# An antibody meets an aspartate on acylphosphatase

An aspartate sits on a strand of Rhodococcus jostii acylphosphatase, its negative charge flanked by a valine and a leucine. Our binder, an antibody Fv, is modelled against this patch.

Target sequence: MERMTAWVHGFVQGVGFRWWTRARALELGLVGYAANQKDGRVLVIAEGPRDKLETLLTLLRSGDTPGAVDLVVEQWDSARGDLTGFVER

Starting design: VH: QVQLVQSGAEVKKPGSSVKVSCKASGYTLTNRRISWVRQAPGQGLEWMGRIHTNVGYTNYAQKFQGRVTITADKSTSTAYMELSSLRSEDTAVYYCARLVFEYVTTVDDYYWGQGTTVTVSS VL: QSVLTQPPSASGTPGQRVTISCSGSSSNIGILGVNWYQQLPGTAPKLLIYDNNKRPRGVPDRFSGSKSGTSASLAISGLQSEDEADYYCAAIDIITVGVVFGGGIKLTVL

Here is the predicted structure of the unmutated complex.
């Protein structure tokens, strides 16, 4: 069980991106959240199996998201285990 | 074969504008990033901006902010770059390109147009 | 001038190995992938290396890329006369989310 922290740059706020990310994460059985940032980015925190997290990362980069993603910067950590469900923030 | 084909050379006067076209041949321009890059004579490559063709979202290099407008027409698979308030320093070859950053499903779709020479002279 | 720094020129003889450098910062090369473009005289640039060290189909394996810290290198082994060209490094800068290029390096094959 791992934790992915992904910073999503682009036209990603107010376009359904967090809702879409939640839907994909739930389909993958991941827990965490997607949160708008004041600088226009979206923060995605996800925990689960590494292969499912890598699938979510690929989806974020796919060009098939709502809006337009310019760049996704990810970090990897051990899961903290303090998250339930996947929510929009 | 998939190609980016650009409009022909242009000679312009200072203070005018130029609009260069870039047509995708062999596929549609759907969900594509198209960048514009210029190269002044004897100089290096300079990124001007890009467009995400699905929603028309653009990013411009700070140097060109306010003078450049990048657009796309998905129905004709054509992207455009318009540069206004031309000056002699804008004399360059202008390229459209699919640059390979972040997402690579295949690199066979990532190439450059042939270039369009724009000469600004009084 | 250019955001990424390259020496203006390099040279080598046929069969030699040459290394072309590119220096950036923590906001670009230090955190994001580097591409290399080859520009033959009078032609458009062509992708040579992407994501630090990956070769597109059709690029010979004598071209290799690497990255360490905020610097990147392109190595050309078995140098051939057709390798005489300009070479540009490129990356995205996370602050601007724009593409930055090196100033280019002219490689001469003697």
């Amino acid at each position: 069980m791992e934790r992915m922290t992904a910073w999503v740059h682009g036209f990603v706020q107010g376009v359904g991106f967090r809702w879409w990310t939640r839907a994909r994460a739930l389909e993958l059985g991941l827990v965490g959240y997607a949160a708008n940032q004041k600088d226009g980015r979206v923060l995605v925190i996800a925990e689960g199996p590494r292969d499912k997290l890598e699938t979510l990362l690929t989806l974020l980069r796919s060009g098939d998201t709502p809006g337009a993603v310019d760049l996704v910067v990810e970090q990897w950590d051990s899961a903290r285990g303090d998250l339930t469900g996947f929510v929009e923030r | 074969q998939v190609q980016l084909v650009q409009s022909g050379a242009e000679v312009k006067k200072p203070g005018s504008s130029v609009k260069v076209s870039c047509k995708a041949s062999g596929y549609t321009l759907t969900n594509r990033r198209i960048s514009w890059v210029r190269q002044a004579p004897g100089q290096g490559l300079e990124w001007m901006g890009r467009i995400h063709t699905n929603v028309g979202y653009t990013n411009y290099a700070q140097k060109f902010q306010g003078r450049v407008t990048i657009t796309a027409d998905k129905s004709t698979s054509t992207a455009y770059m318009e540069l206004s308030s031309l000056r002699s320093e804008d004399t360059a070859v202008y390229y459209c390109a699919r640059l390979v950053f972040e997402y690579v499903t295949t690199v066979d779709d990532y190439y450059w147009g042939q270039g369009t020479t724009v000469t600004v002279s009084s | 001038q250019s955001v990424l720094t390259q020496p203006p020129s390099a040279s080598g003889t046929p069969g030699q190995r040459v290394t072309i450098s590119c220096s950036g910062s923590s906001s670009n090369i230090g955190i994001l992938g580097v591409n290399w473009y080859q520009q033959l005289p009078g032609t458009a640039p062509k992708l040579l290396i992407y994501d630090n060290n990956k070769r597109p189909r059709g690029v010979p394996d004598r071209f290799s890329g690497s990255k360490s810290g905020t610097s990147a290198s392109l190595a050309i082994s078995g140098l051939q006369s057709e390798d005489e060209a300009d070479y540009y490094c490129a990356a995205i800068d996370i602050i601007t989310v724009g593409v930055v290029f090196g100033g280019g390096i002219k490689l001469t094959v003697l």

The aspartate is target D70. Numbering is sequential along each chain, with no antibody scheme applied. All structures and outcomes here are computed predictions, plausible but untested by experiment.

## Mutant 1

Q: Does heavy-chain N54R + E102N retain less affinity than the starting design?

A: No, it is predicted to hold slightly more, and becomes the running best. Heavy-chain R54 keeps the hydrogen bond to the target G67 backbone and, being longer, also reaches that of T65. Heavy-chain N102 still rests against target L71 and adds a bond to the V72 backbone. Either mutation could explain the gain.

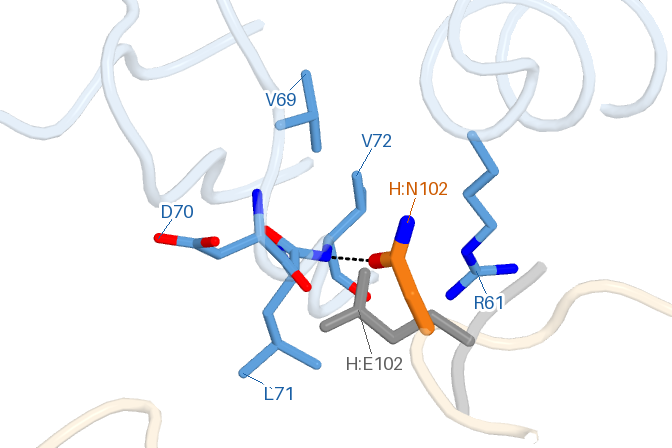
Heavy-chain E102N, old side chain gray and new orange, with target R61, D70, L71 and V72 in blue. Each close-up shows one of several predicted models, with close polar atoms joined by dashes; a bond that most other predictions lack is treated as absent in the text.

## Mutant 2

Q: Is heavy-chain N31K + T106N with light-chain L32N + I94V stronger or weaker than the running best?

A: Slightly stronger in the prediction, so all four carry forward. Heavy-chain K31 forms a salt bridge with target D64, where asparagine had no lasting contact. This may outweigh the lighter touch of light-chain N32 on target L71 and the loss of target H9 by light-chain V94. Heavy-chain position 106 stays uninvolved.

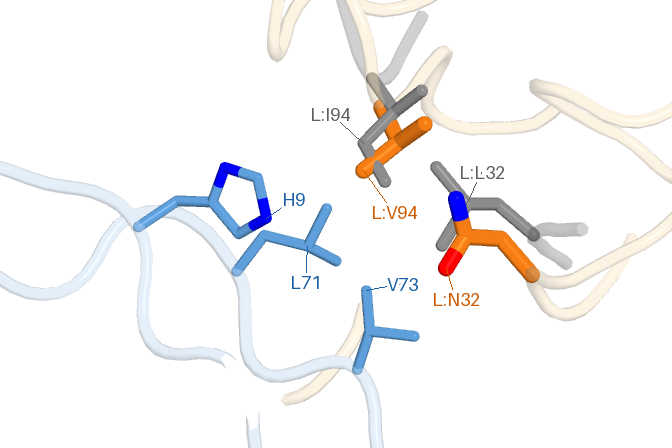
Light-chain I94V + L32N with target H9, L71 and V73.

## Mutant 3

Q: Would heavy-chain R33D + R50Y make the binder better?

A: Probably not; it looks far worse, with no reliable placement on the target. In the running best, heavy-chain R33 bonds to the backbone of target V69 and D70, and heavy-chain R50 pairs with D70's charge. Removing that salt bridge while putting another acid nearby plausibly turns attraction into repulsion.

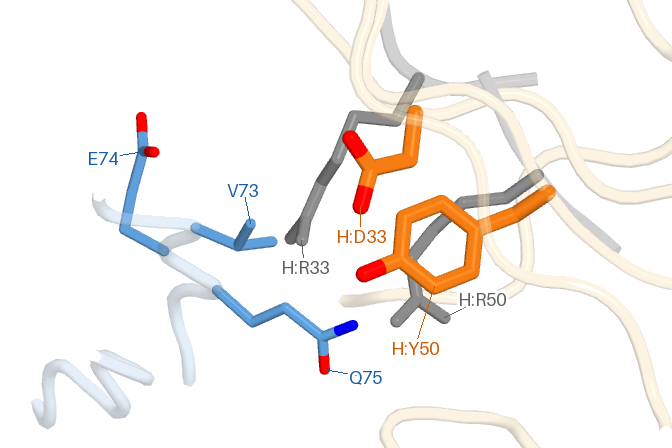
Heavy-chain R33D + R50Y, the old binder laid onto the new pose, with target V73, E74 and Q75.

## Mutant 4

Q: Does heavy-chain R33A + T53A with light-chain G98S lose affinity?

A: No, it is predicted to gain, and becomes the running best. None of the new residues touches the target steadily, and the backbone bonds of heavy-chain R33 are gone. Elsewhere, heavy-chain R32 gains a bond to the target R61 backbone and heavy-chain V55 meets target F11, while heavy-chain K31 and H52 lose some packing. The loops may be settling differently.

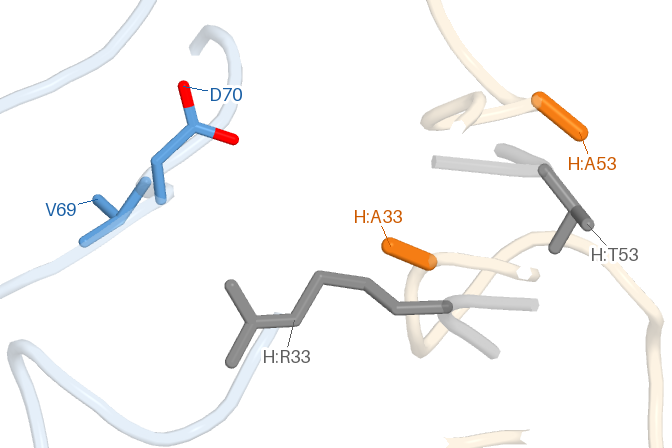
Heavy-chain R33A + T53A with target V69 and D70.

## Mutant 5

Q: Which describes heavy-chain Y57N: a stronger binder or a weaker one?

A: A far weaker one, as modelled. The tyrosine lies against target G10, F11 and A68 and hydrogen-bonds to D70, whereas asparagine only grazes F11 and A68. This lone mutation suggests that the spot needs a broad ring with a polar tip.

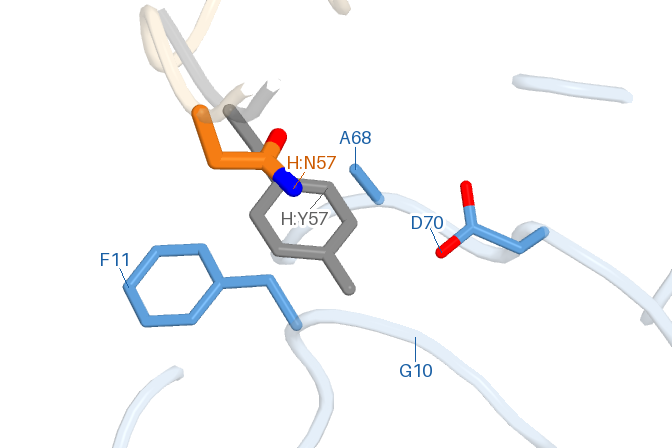
Heavy-chain Y57N with target G10, F11, A68 and D70.

## Mutant 6

Q: Would light-chain I31P improve the binder?

A: Probably not; it looks unchanged and is not kept. Proline gives up most of isoleucine's hydrophobic contact with target V73. New contacts elsewhere, including light-chain V97 against target L71, may compensate.

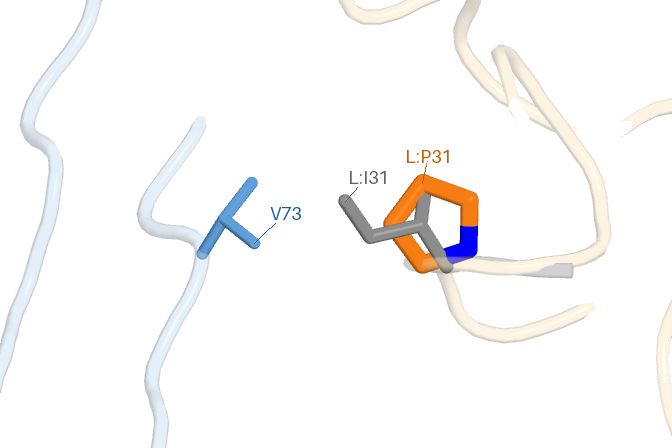
Light-chain I31P with target V73.

## Mutant 7

Q: Does heavy-chain V100P + N102Q with light-chain N32D retain less affinity?

A: No, predicted affinity is about the same, and the running best stands. Heavy-chain N102 by now bonds to target R61; the longer glutamine keeps this and also reaches L71 and V72. Light-chain D32 loosens from target L71, and heavy-chain position 100 remains out of steady contact. Extra contacts need not add up to a better design.

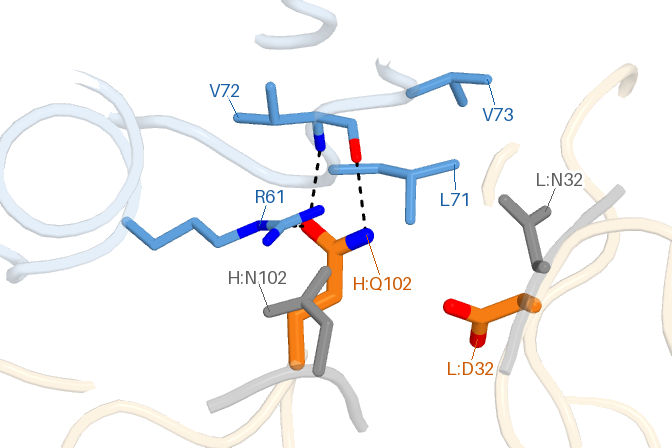
Heavy-chain N102Q and light-chain N32D with target R61, L71, V72 and V73.

## Mutant 8

Q: Is heavy-chain R50Y with light-chain V97L stronger or weaker?

A: Far weaker by prediction, with no trustworthy pose. Both original residues meet target D70, the arginine through a salt bridge and the valine through packing. Charge loss is a likely cause, as in mutant 3, though the bulkier leucine could contribute.

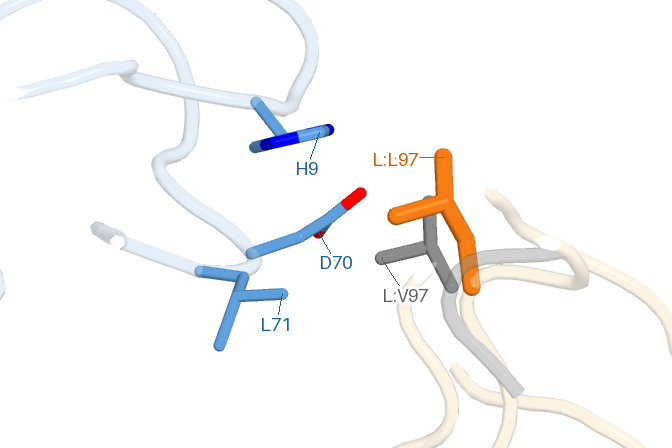
Light-chain V97L with target H9, D70 and L71.

## Mutant 9

Q: Would heavy-chain K31N + R32Q + R50K + Y57V help?

A: Probably not; it looks far worse, and its placement is uncertain. The partners of target D64, R61 and D70 all change together. Given mutant 5, losing the tyrosine is a strong suspect, and lysine may not reproduce arginine's reach to D70.

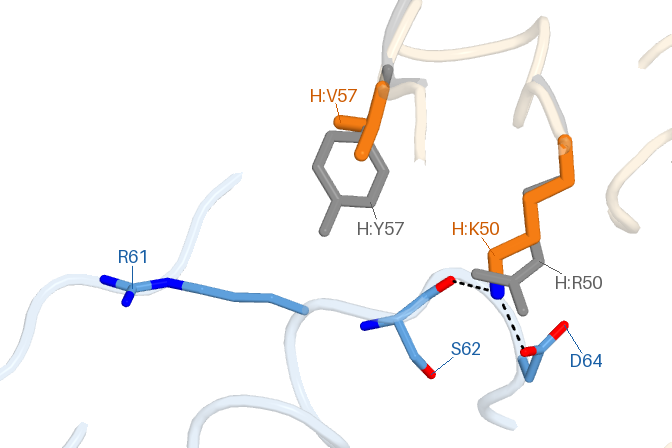
Heavy-chain Y57V + R50K, the old binder laid onto the new pose, with target R61, S62 and D64.

## Mutant 10

Q: Does heavy-chain R32K + R54N with light-chain N32L give up affinity?

A: Yes, it is expected to retain less. Heavy-chain K32 loses the bond to the target R61 backbone, and heavy-chain N54 holds target G67 but no longer T65. Light-chain position 32 contacts target L71 either way, so the lost backbone bonds seem the likelier cause.

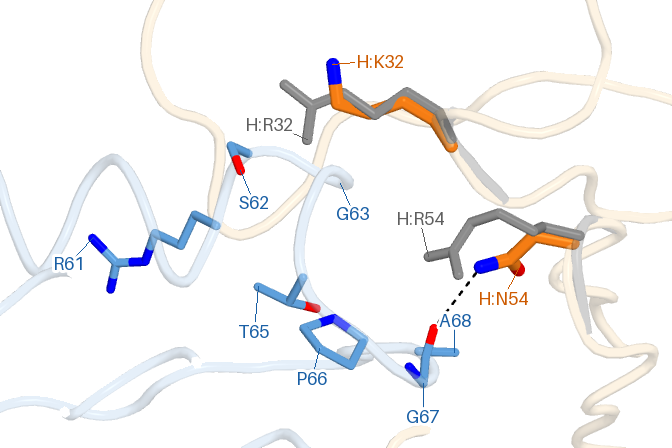
Heavy-chain R54N + R32K with target R61, S62, T65 and G67.

## Mutant 11

Q: Does heavy-chain R32N + H52N with light-chain I92H bind more strongly or more weakly?

A: Far more weakly in the model, and in a different pose. Light-chain position 92 leaves target L71 for S62 and D64, while heavy-chain position 32 moves from target R61 to G67. Heavy-chain N52 still bonds to target D70 but lacks histidine's packing against A68. With everything shifted, no single mutation can be blamed.

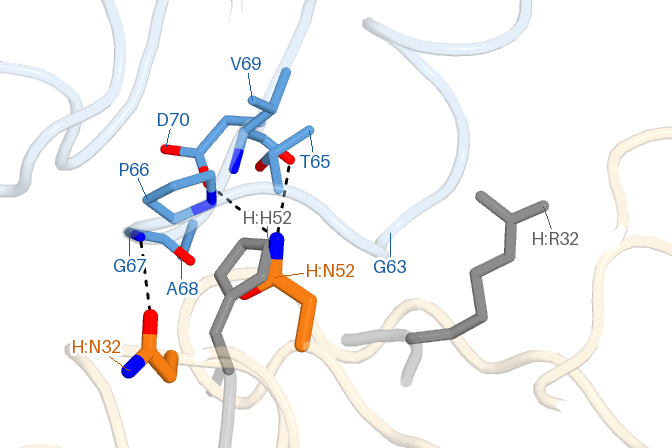
Heavy-chain H52N + R32N with target G67, A68, V69 and D70.

## Mutant 12

Q: Would heavy-chain N102Q with light-chain V94A make a better binder?

A: Probably not; it looks equivalent and is set aside. Glutamine again keeps target R61 and adds a bond to the V72 backbone, while the small alanine only brushes target L71, where valine sat snugly. The effects may cancel, or both may be minor.

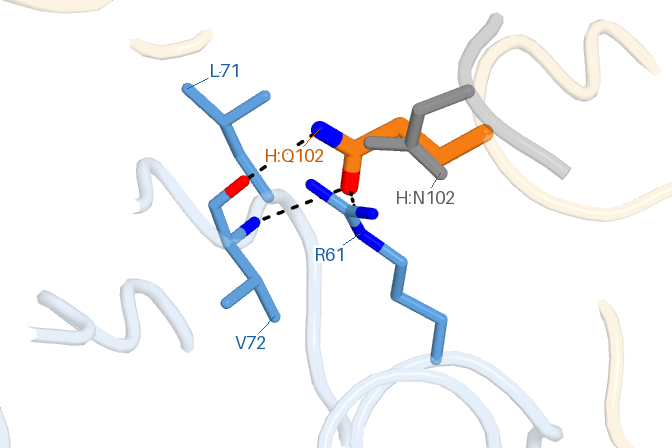
Heavy-chain N102Q with target R61, L71 and V72.

## Mutant 13

Q: Does heavy-chain K31N retain less affinity than the running best?

A: No, computed affinity is about the same, and the lysine stays. Asparagine replaces the salt bridge to target D64 with a hydrogen bond and also bonds to the G63 backbone. A neutral polar residue apparently suffices, which casts doubt on charge as the explanation for mutant 2.

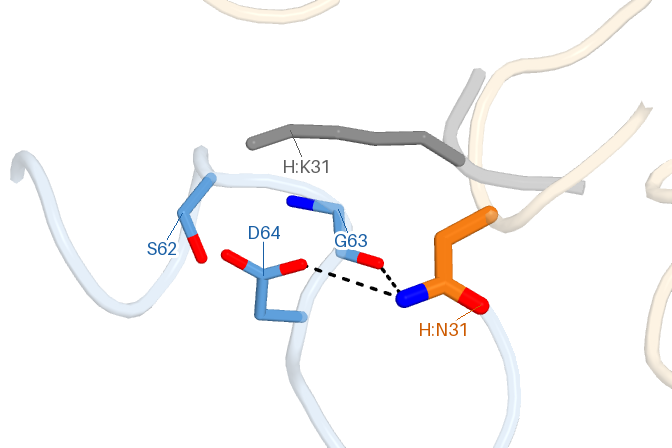
Heavy-chain K31N with target S62, G63 and D64.

## Mutant 14

Q: Is heavy-chain R32K with light-chain I92V + I95N stronger or weaker?

A: Neither; it is predicted to bind similarly and is not kept. Heavy-chain K32 again loses the target R61 bond, light-chain V92 preserves contact with target L71, and light-chain position 95 stays uninvolved. Since the lysine is tolerated here, suspicion for mutant 10 shifts toward heavy-chain R54N.

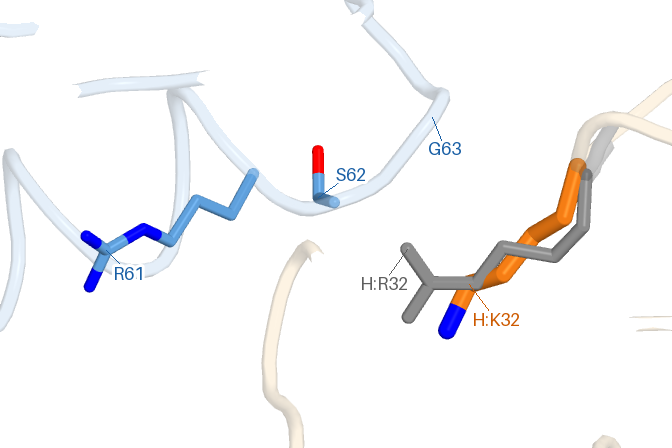
Heavy-chain R32K with target R61, S62 and G63.

## Mutant 15

Q: Would heavy-chain R54L + V55Q + N59R improve matters?

A: Probably not; it looks far worse. Leucine's side chain cannot make arginine's hydrogen bonds to the target T65 and G67 backbone. Heavy-chain Q55 bonds to target G67 but gives up valine's contact with F11. These losses may outweigh a new salt bridge from heavy-chain R59 to target D70.

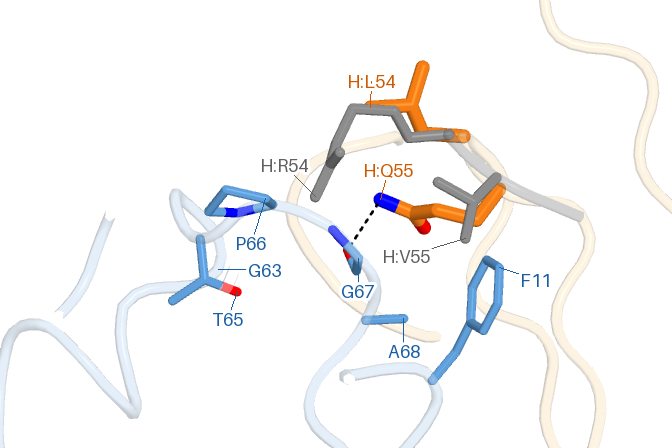
Heavy-chain V55Q + R54L with target F11, T65, G67 and A68.

## Mutant 16

Q: Does heavy-chain N102W retain less affinity?

A: No, it is predicted to hold slightly more, and becomes the running best. Tryptophan drops the hydrogen bond to target R61 but still lies against it. An aromatic face can pair well with arginine, which may explain the gain.

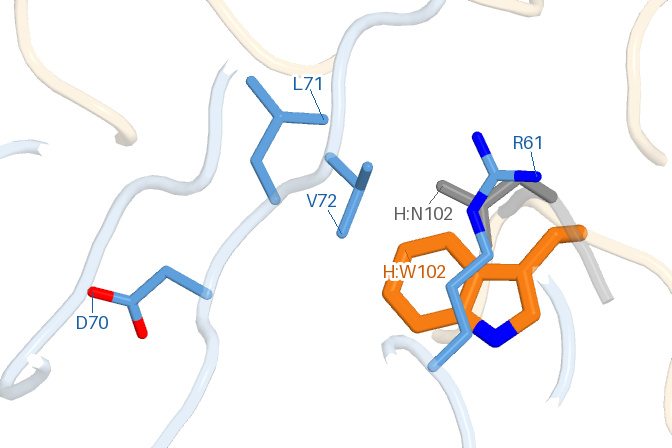
Heavy-chain N102W with target R61, D70, L71 and V72.

## What this target wants

Mutant 16 is the overall best, predicted to be far better than the start. It carries heavy-chain N31K + R33A + T53A + N54R + E102W + T106N and light-chain L32N + I94V + G98S.

Final design: VH: QVQLVQSGAEVKKPGSSVKVSCKASGYTLTKRAISWVRQAPGQGLEWMGRIHARVGYTNYAQKFQGRVTITADKSTSTAYMELSSLRSEDTAVYYCARLVFWYVTNVDDYYWGQGTTVTVSS VL: QSVLTQPPSASGTPGQRVTISCSGSSSNIGINGVNWYQQLPGTAPKLLIYDNNKRPRGVPDRFSGSKSGTSASLAISGLQSEDEADYYCAAIDVITVSVVFGGGIKLTVL

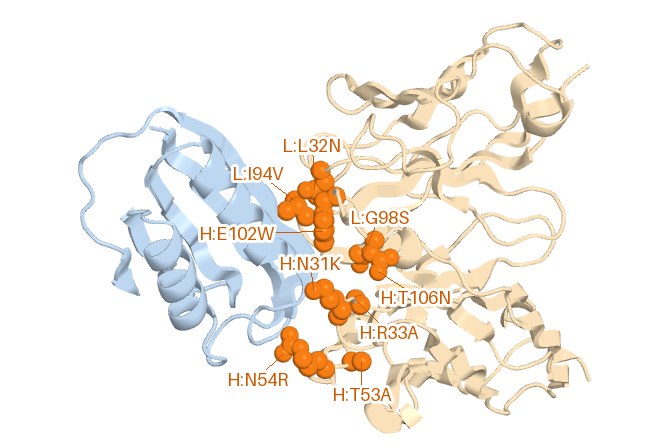
The final complex, target pale blue and binder pale orange, with side chains that differ from the start as orange spheres.

The predictions favor surrounding target D70 with a salt bridge from heavy-chain R50 and hydrogen bonds from heavy-chain H52, Y57 and N59. The evidence is cleanest for the tyrosine, which also covers target G10, F11 and A68. They also favor a long hydrogen-bond donor at heavy-chain 54 for the target's loop backbone, valine at heavy-chain 55 beside target F11 and, slightly, tryptophan at heavy-chain 102 against target R61.

The light chain supplies mostly aliphatic contacts to target H9, L71 and V73, and tolerates some trimming. Heavy-chain 31 need not be charged, and heavy-chain 33 can be small. The changes to avoid, on these predictions, are shrinking heavy-chain Y57, replacing heavy-chain R50 or R54 and, less certainly, placing an acid beside target D70.